# Side-chain swaps in a nanobody designed against HisH

The target was HisH from Oceanobacillus iheyensis, the glutamine-hydrolyzing subunit of imidazole glycerol phosphate synthase. The site combined strands bearing methionine, tryptophan and tyrosine side chains with a neighboring group of loops.

Target sequence: MIAIIDYGAGNIKSLQFALDKLNKHSIVTTEAAEIKQADSIILPGVGAFKDAMEAIRQLQLDSVIQEEAQKGKPILGICLGMQLFYEQSLENGDWEGLGLLKGSIKRISGEVKVPHMGWNTLDIQQASPLFDSKLENPYVYFVHSYAVSSFEENTLLASSQYGQLIPAIVQKGNITGMQFHPEKSGEFGIELLKRYEEMIR

Starting nanobody: EVQLVESGGGLVQPGGSLTLSCAASGFTIEDYASAWYRQAPGKKRELVAGIPNDGNTFYMDSVKGRFTISRDNAKNSVYLQMNSLRAEDTAVYYCATILLEDDELEDVWGQGTLVTVSS

Folding the sequences together gives this model.
């Protein structure tokens, strides 16, 4: 059973549809008991970092997410959800995140249009079961104005190039983040979710 | 109110060409990423080509060098120029854009336009 945390983030329906294609059962929840009983957690999200952290804290979900991650429960953060794993975001201020991963979030820089919106490729940075066979034309869908700007280098599994290096897939133990939306990335995105679910069994 | 309308499909011989059009209304297409997809009979819908909001186009290997995606901001439209058509290009072609409104990623699809490549 996969717990999808609904702290007010949108686009959960597309994520559940993608998991249904993989025959993976999921529950959308704000209940700590259901999160603790689940085999794995997905933290989704689009929108503002500050608003997401306020919603999570109002629901008292920050402590249960932190505790379950510390116990080794697999957790996947998607887009904003990945960013919430970090210690700090400078999105319209200076905001504390969940602190599961060391580093910070800053606005995308360079001579590029912001937001980064559309399809881009993945550059593999480390070996992983996610990439155990070659993937041709690995296009994934991005929509974000802020990106991981500082991070532990050994957590970077894949990146994209957009004005700067964009950490696209990160992993530290049981904690995995995807900056793109695999549920919006066609067959390639579904394959990445499939490999992730096989990896965390 | 938000809409995409495709046109330009039809019957064409192998080696021929078609231009597909996708007219957007209710939003400014330049501000978003758009793509062409296709669905052959009995197959899953697949991405063909895309144009991100910055205009840096891309193509799947099966169509690279034969198809060209473009955008005309003045006409609020996206196009797919298809050259050197093959039987395996036979499919319903869809224009799609993903909008971000109120923290929701919303897929907007056209109705589809049929391309048949046959002698």
């Amino acid at each position: 059973m996969i717990a999808i945390i609904d702290y007010g983030a949108g686009n959960i329906k597309s994520l559940q549809f993608a998991l249904d294609k993989l025959n993976k059962h999921s529950i959308v929840t704000t209940e700590a008991a259901e999160i603790k009983q689940a085999d794995s957690i997905i933290l989704p999200g689009v929108g503002a970092f500050k608003d997401a952290m306020e919603a999570i804290r109002q629901l008292q979900l920050d402590s249960v997410i932190q505790e379950e991650a510390q116990k080794g429960k697999p957790i996947l953060g998607i887009c904003l959800g990945m960013q919430l794993f970090y210690e700090q975001s400078l999105e319209n201020g200076d905001w504390e995140g969940l602190g599961l991963l060391k580093g910070s979030i800053k606005r995308i820089s360079g001579e590029v249009k912001v937001p980064h919106m559309g399809w881009n490729t993945l550059d593999i940075q480390q070996a992983s079961p996610l990439f155990d066979s070659k993937l041709e034309n690995p296009y994934v869908y991005f929509v974000h104005s802020y990106a991981v700007s500082s991070f532990e280098e050994n957590t970077l599994l894949a990146s994209s190039q957009y004005g700067q290096l964009i950490p696209a897939i990160v992993q530290k133990g049981n904690i995995t983040g995807m900056q793109f939306h695999p549920e919006k990335s066609g067959e390639f995105g579904i394959e990445l979710l499939k490999r992730y679910e096989e990896m965390i069994r | 109110e938000v809409q995409l309308v495709e046109s330009g499909g039809g019957l064409v011989q192998p080696g021929g060409s078609l231009t597909l059009s996708c007219a957007a209304s209710g939003f400014t297409i330049e501000d978003y990423a758009s793509a062409w997809y296709r669905q052959a009979p009995g197959k899953k819908r697949e991405l063909v080509a895309g144009i991100p909001n910055d205009g840096n186009t891309f193509y799947m290997d099966s169509v690279k060098g034969r198809f060209t995606i473009s955008r005309d901001n003045a006409k609020n439209s996206v196009y797919l120029q298809m050259n050197s058509l093959r039987a395996e290009d036979t499919a319903v072609y869809y224009c799609a854009t993903i909008l971000l409104e109120d923290d929701e990623l919303e897929d907007v699809w056209g109705q589809g336009t049929l391309v048949t490549v046959s002698s």

All structures here were predicted, and every effect on binding was estimated from those models, not measured. Numbering is sequential along each chain and follows no antibody scheme.

At the start, the nanobody's CDR1 and CDR2 lay against target M117 and W119, while CDR3 reached the loops around target N11, V46 and K184. Each step was compared with the template, meaning the best design up to that point.

## 1. Y32N/P52K

In the binder, Y32 of CDR1 rested against target M117, and P52 of CDR2 only grazed target M117, G118 and W119. The pair was predicted to be neutral, and the template stayed as it was. N32 kept just a light touch on M117, while K52 brushed the same residues as proline, plus target N120 and Y162. The tyrosine's packing seemed dispensable, although the two swaps could have offset each other.

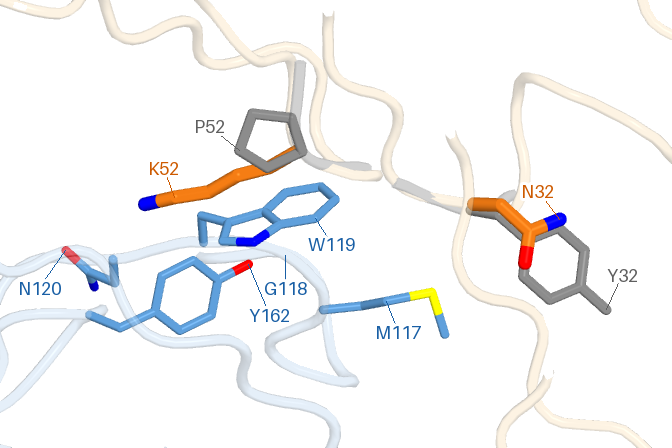
Y32N/P52K near target M117, G118, W119, N120 and Y162, with old side chains in gray, new ones in orange and target residues in blue. These views use one predicted model apiece and draw its polar contacts as dashes; the text counts only contacts that most of the models share.

## 2. F58W

F58 in CDR2 lay against two target aromatics, W119 and Y139. With tryptophan there, the design ranked worse, so phenylalanine stayed. W58 held on to Y139 alone, and binder M60 lost its packing with target N137 and Y139. New contacts from binder L47 to target W119 and binder D54 to target K113 did not compensate. The larger ring probably fitted this patch less well.

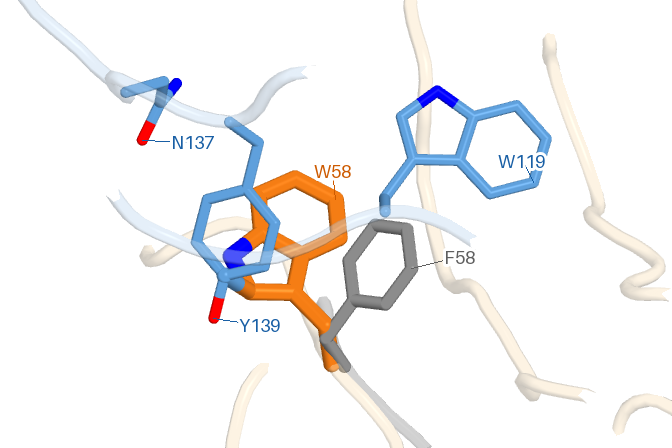
F58W beside target W119, N137 and Y139.

## 3. A33Y/S34M

Of these CDR1 neighbors, A33 sat against target W119 and S34 scarcely reached it. The result was a large predicted loss, and both swaps were dropped. Y33 contacted target G118 and W119, while M34 had no consistent partner. Binder A35 came away from W119, and binder N53 lost its packing and backbone hydrogen bond with target M117. The bulky ring may have pried the chains apart, though this step could not separate the two swaps.

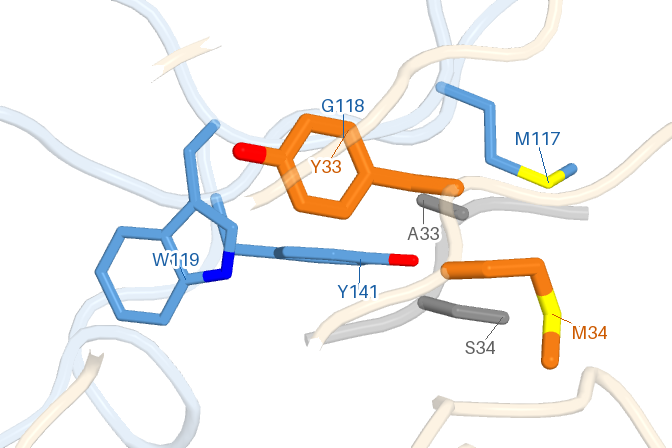
A33Y/S34M with target M117, G118, W119 and Y141.

## 4. S34T/E104I

Binder S34 lightly touched target W119, while E104 in CDR3 leaned on target G10 and hydrogen-bonded to the backbone of target N11. Predicted affinity was higher, and the double variant became the template.

T34 remained marginal and I104 made no lasting target contact, but binder D54 now met target Y162 and binder D103 met target G47. The swapped residues' own contacts did not explain the gain. Their beta-branched side chains might have favored a better loop shape, but neither could be credited alone.

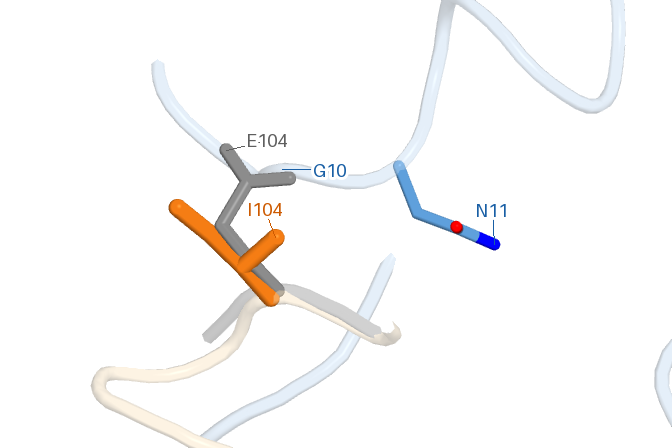
E104I next to target G10 and N11.

## 5. A33M

Methionine replaced the CDR1 alanine whose methyl group touched target W119. This was predicted to weaken binding greatly and was discarded. M33 reached target G118 and W119, and binder L47 also met W119. As in step 3, however, binder A35 lost W119, and binder N53 lost its packing and backbone bond with target M117. Seeing this from a single swap suggested that bulk at position 33 was enough to disturb the backbone pairing.

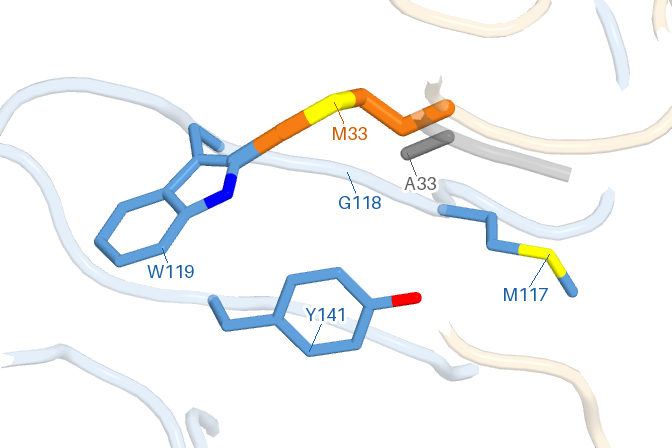
A33M among target M117, G118, W119 and Y141.

## 6. A33G

This swap removed the methyl group that binder A33 placed on target W119. The variant ranked worse, and alanine was retained. G33 only skimmed target M117, G118 and Y141, although binder L47 picked up W119. Alanine apparently filled a small space that glycine left empty, and glycine may also have loosened the loop.

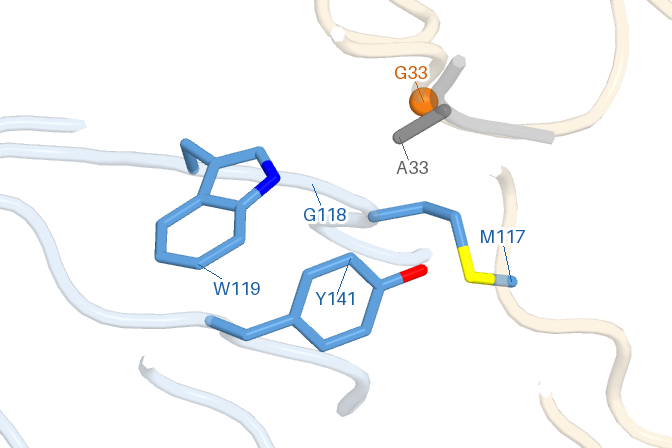
A33G with target M117, G118, W119 and Y141.

## 7. L105D

L105 in CDR3 nestled among target N11, V46, V143, H181 and K184. Aspartate was predicted to be deleterious and was not carried forward. D105 still touched N11, hydrogen-bonded to the side chain and backbone of target S14, and formed a salt bridge with K184. It gave up V46, V143 and H181, and several contacts elsewhere shifted. The new polar bonds probably could not repay the lost hydrophobic packing and the cost of stripping water from a carboxylate.

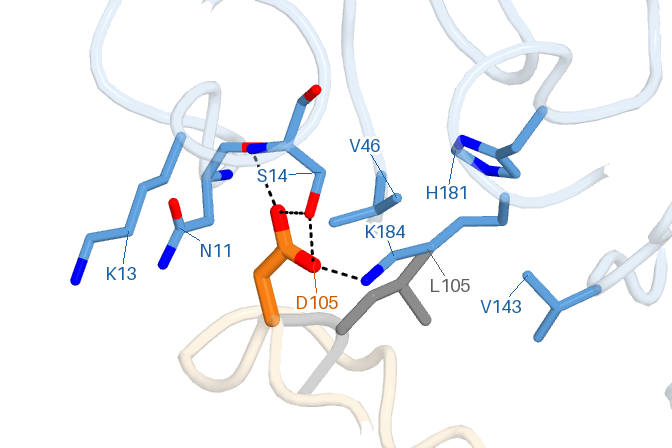
L105D amid target N11, S14, V46, V143, H181 and K184.

## 8. A33R/T34V

In the template's CDR1, A33 pressed on target W119 and T34 just brushed it. The variant ranked far worse and was set aside. It could not be placed reliably on the target, so no new contacts could be read. An oversized arginine would fit the earlier results at position 33, but a contribution from valine could not be excluded.

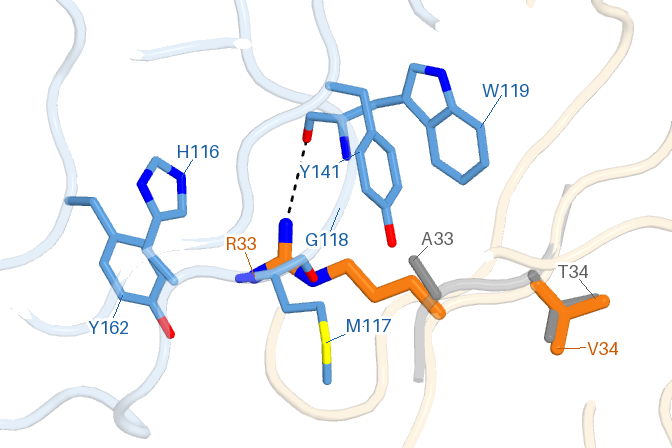
A33R/T34V near target H116, M117, G118, W119, Y141 and Y162.

## 9. N53L

N53 in CDR2 contacted target K113 and M117, hydrogen-bonded to the backbone of target P115, and paired backbone to backbone with M117. Leucine brought a predicted gain and joined the template.

L53 preserved the backbone pairing and packed against both P115 and M117. Binder A33 also gained contact with M117, while binder E30 lost its hydrogen bond to K113. Proline and methionine offer a largely nonpolar surface, which likely suited leucine better than an amide.

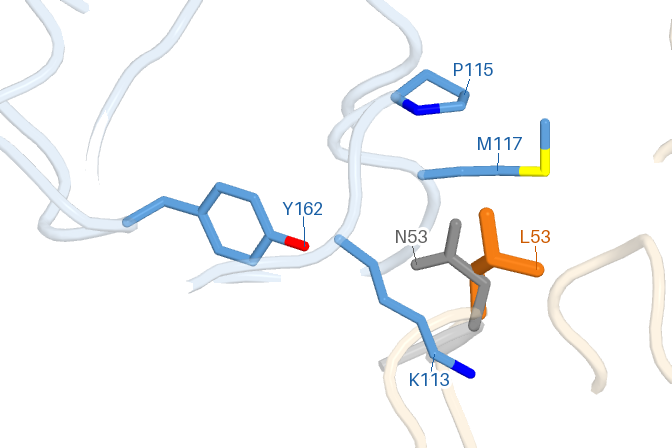
N53L beside target K113, P115, M117 and Y162.

## 10. L105V/D107T

Both swaps fell in CDR3, where L105 occupied the pocket lined by target N11, V46, V143, H181 and K184, and D107 formed a salt bridge with K184. Predicted affinity was much lower, leaving the template unchanged. No trustworthy binding arrangement emerged. Valine has less reach than leucine and threonine lacks aspartate's charge, so either or both could have undermined the loop's hold.

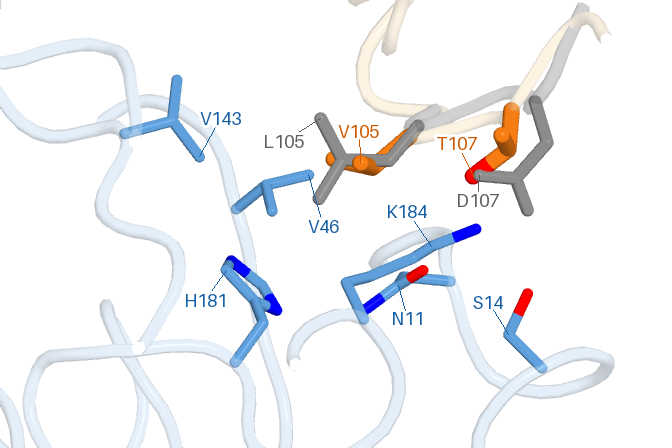
L105V/D107T with target N11, V46, V143, H181 and K184.

## 11. D103N

D103 in CDR3 lay against target V46 and G47. Its amide counterpart ranked about the same and was not adopted. N103 stayed on V46, no longer packed against G47, and made a backbone-to-backbone hydrogen bond with target G10. The negative charge seemed unimportant here, which was reasonable beside uncharged partners.

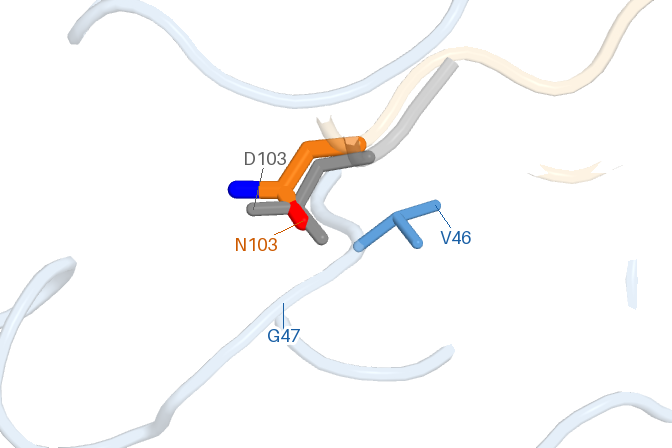
D103N next to target V46 and G47.

## 12. D31Y/P52Y

D31 in CDR1 had only glancing contact with target M117, as did P52 in CDR2 with target M117, G118 and W119. The two tyrosines produced a large predicted loss and were rejected.

Y31 remained peripheral. Y52 packed against G118 and W119 and hydrogen-bonded to the W119 backbone, but binder L53 lost both target P115 and its backbone bond to M117. Binder A33 also left M117. A rigid ring at position 52 may have displaced its neighbor, although that swap was not tested alone.

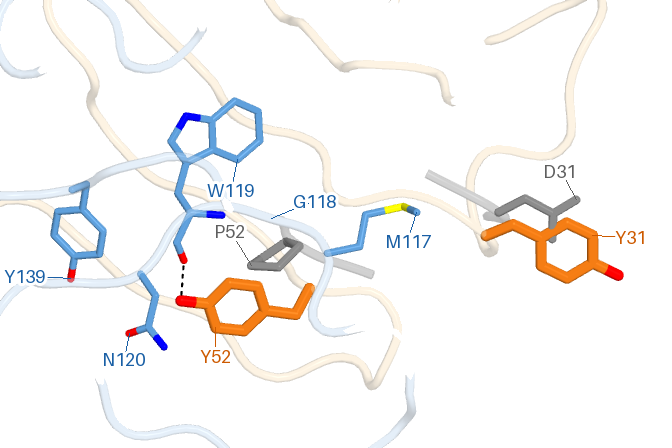
D31Y/P52Y near target M117, G118, W119, N120 and Y139.

## 13. D31E

Binder D31, at the fringe of target M117, was lengthened by one methylene group. The swap was predicted to leave binding essentially unchanged, so aspartate stayed. E31 hardly touched M117 either, consistent with a position that contributed little to the interface.

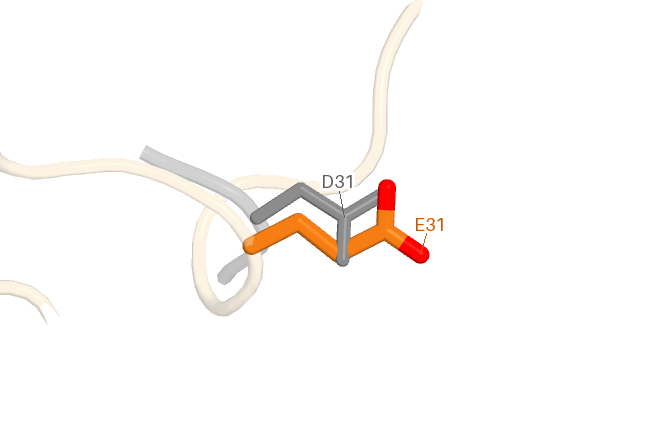
D31E, with no target residue close enough to be drawn.

## 14. D31S/L105K

This step changed both binder D31, which grazed target M117, and binder L105, which filled the pocket around target V46, V143 and K184. It was predicted to be strongly deleterious, and neither swap was kept. The model gave no dependable placement for the nanobody. Lysine was the likelier cause, since it would bring a positive charge into a partly hydrophobic pocket beside K184, but serine's share remained unknown.

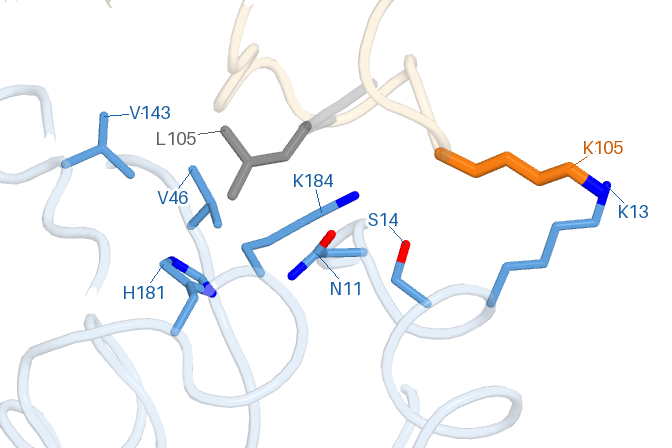
L105K, laid onto the template's pose, among target N11, K13, V46, V143, H181 and K184.

## 15. A33Y

Binder A33 by now touched both target M117 and W119. With tyrosine as the only swap, the design ranked far worse, and the template stood. There was no reliable pose to inspect. Still, the result showed that tyrosine could do the damage without S34M, at least in this template, and it supported crowding as the explanation.

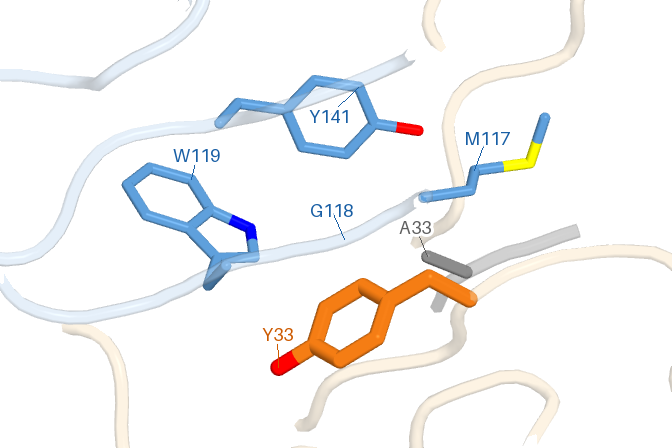
A33Y beside target M117, G118, W119 and Y141.

## 16. P52N

P52 in CDR2 still made only faint contact with target M117, G118 and W119. Asparagine was predicted to strengthen binding and entered the template.

N52 settled against G118 and hydrogen-bonded to the W119 backbone. Packing on W119 passed from binder A33 and A35 to framework residues Y37 and L47. Unlike in step 12, binder L53 kept its backbone bond to M117. A compact polar residue apparently reached the target backbone without crowding, whereas the flexible lysine of step 1 had merely brushed past.

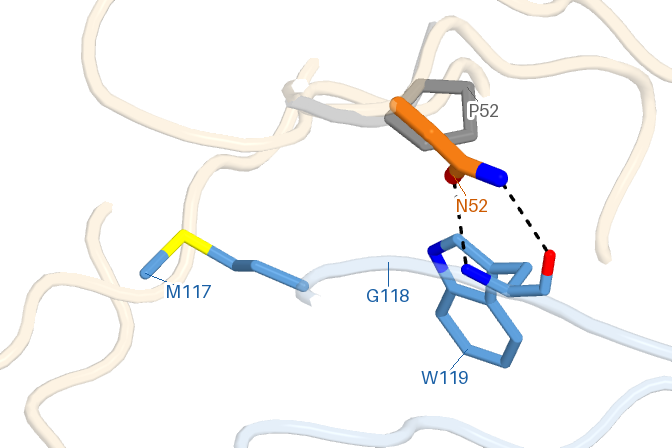
P52N with target M117, G118 and W119.

## 17. D54Y

D54 in CDR2 was at this point only loosely in touch with target K113 and Y162. Predicted affinity was lower with tyrosine, and aspartate was kept. Y54 lay against K113 and hydrogen-bonded to the backbone of target P115. Meanwhile, binder N52 lost target G118 and its bond to target W119, and binder Y37 lost W119 too. The new contacts probably drew CDR2 out of a more favorable position.

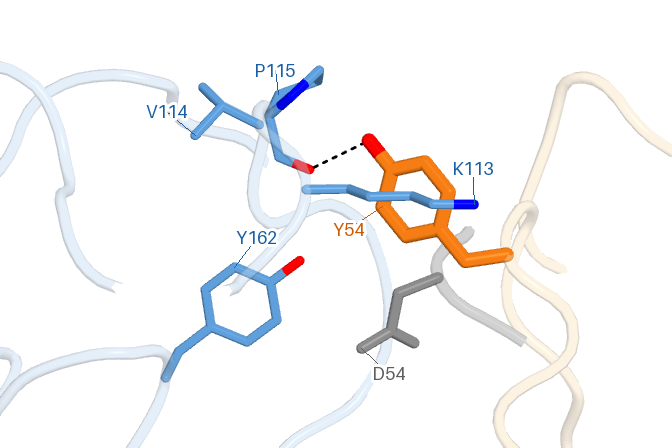
D54Y near target K113, V114, P115 and Y162.

## The best-ranked design

The variant from step 16 finished on top, carrying S34T/P52N/N53L/E104I.

Final nanobody: EVQLVESGGGLVQPGGSLTLSCAASGFTIEDYATAWYRQAPGKKRELVAGINLDGNTFYMDSVKGRFTISRDNAKNSVYLQMNSLRAEDTAVYYCATILLEDDILEDVWGQGTLVTVSS

It ranked far better than the start, and its interface was predicted with confidence. The framework contributed alongside the CDRs, including a salt bridge from binder K44 to target E187.

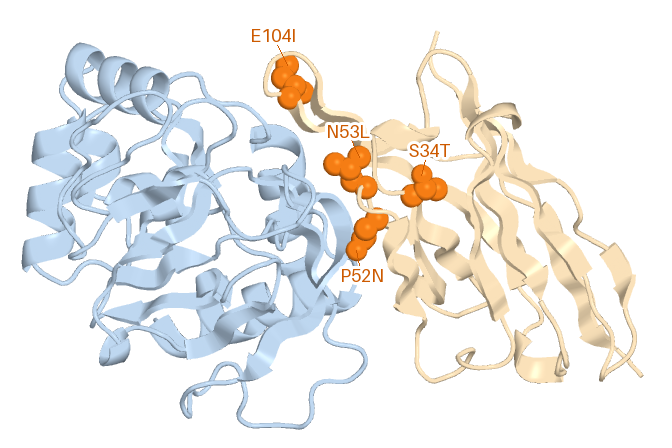
The final complex, with HisH in pale blue, the nanobody in pale orange and side chains that differ from the start as orange spheres.

## What HisH wants from a binder

Along target P115 to W119, the predictions favored a close fit to the backbone: a compact hydrogen-bonding asparagine at binder position 52 and a hydrophobic leucine at 53. Alanine was the best residue tried at 33, where glycine ranked worse and every bulky variant far worse, although all were tested before P52N. At 58, phenylalanine suited target W119 and Y139 better than tryptophan.

In CDR3, the models favored leucine at 105, in the pocket around target V46, V143 and H181, with binder D107 paired to target K184, though that aspartate was never changed alone. Binder positions 31 and 103 tolerated conservative swaps.

The predictions argued against bulk at 33, charge at 105, and tyrosine at 54 or, less certainly, 52. Several poorly ranked variants gained hydrogen bonds, so a new bond was best judged together with the packing and backbone pairing it displaced.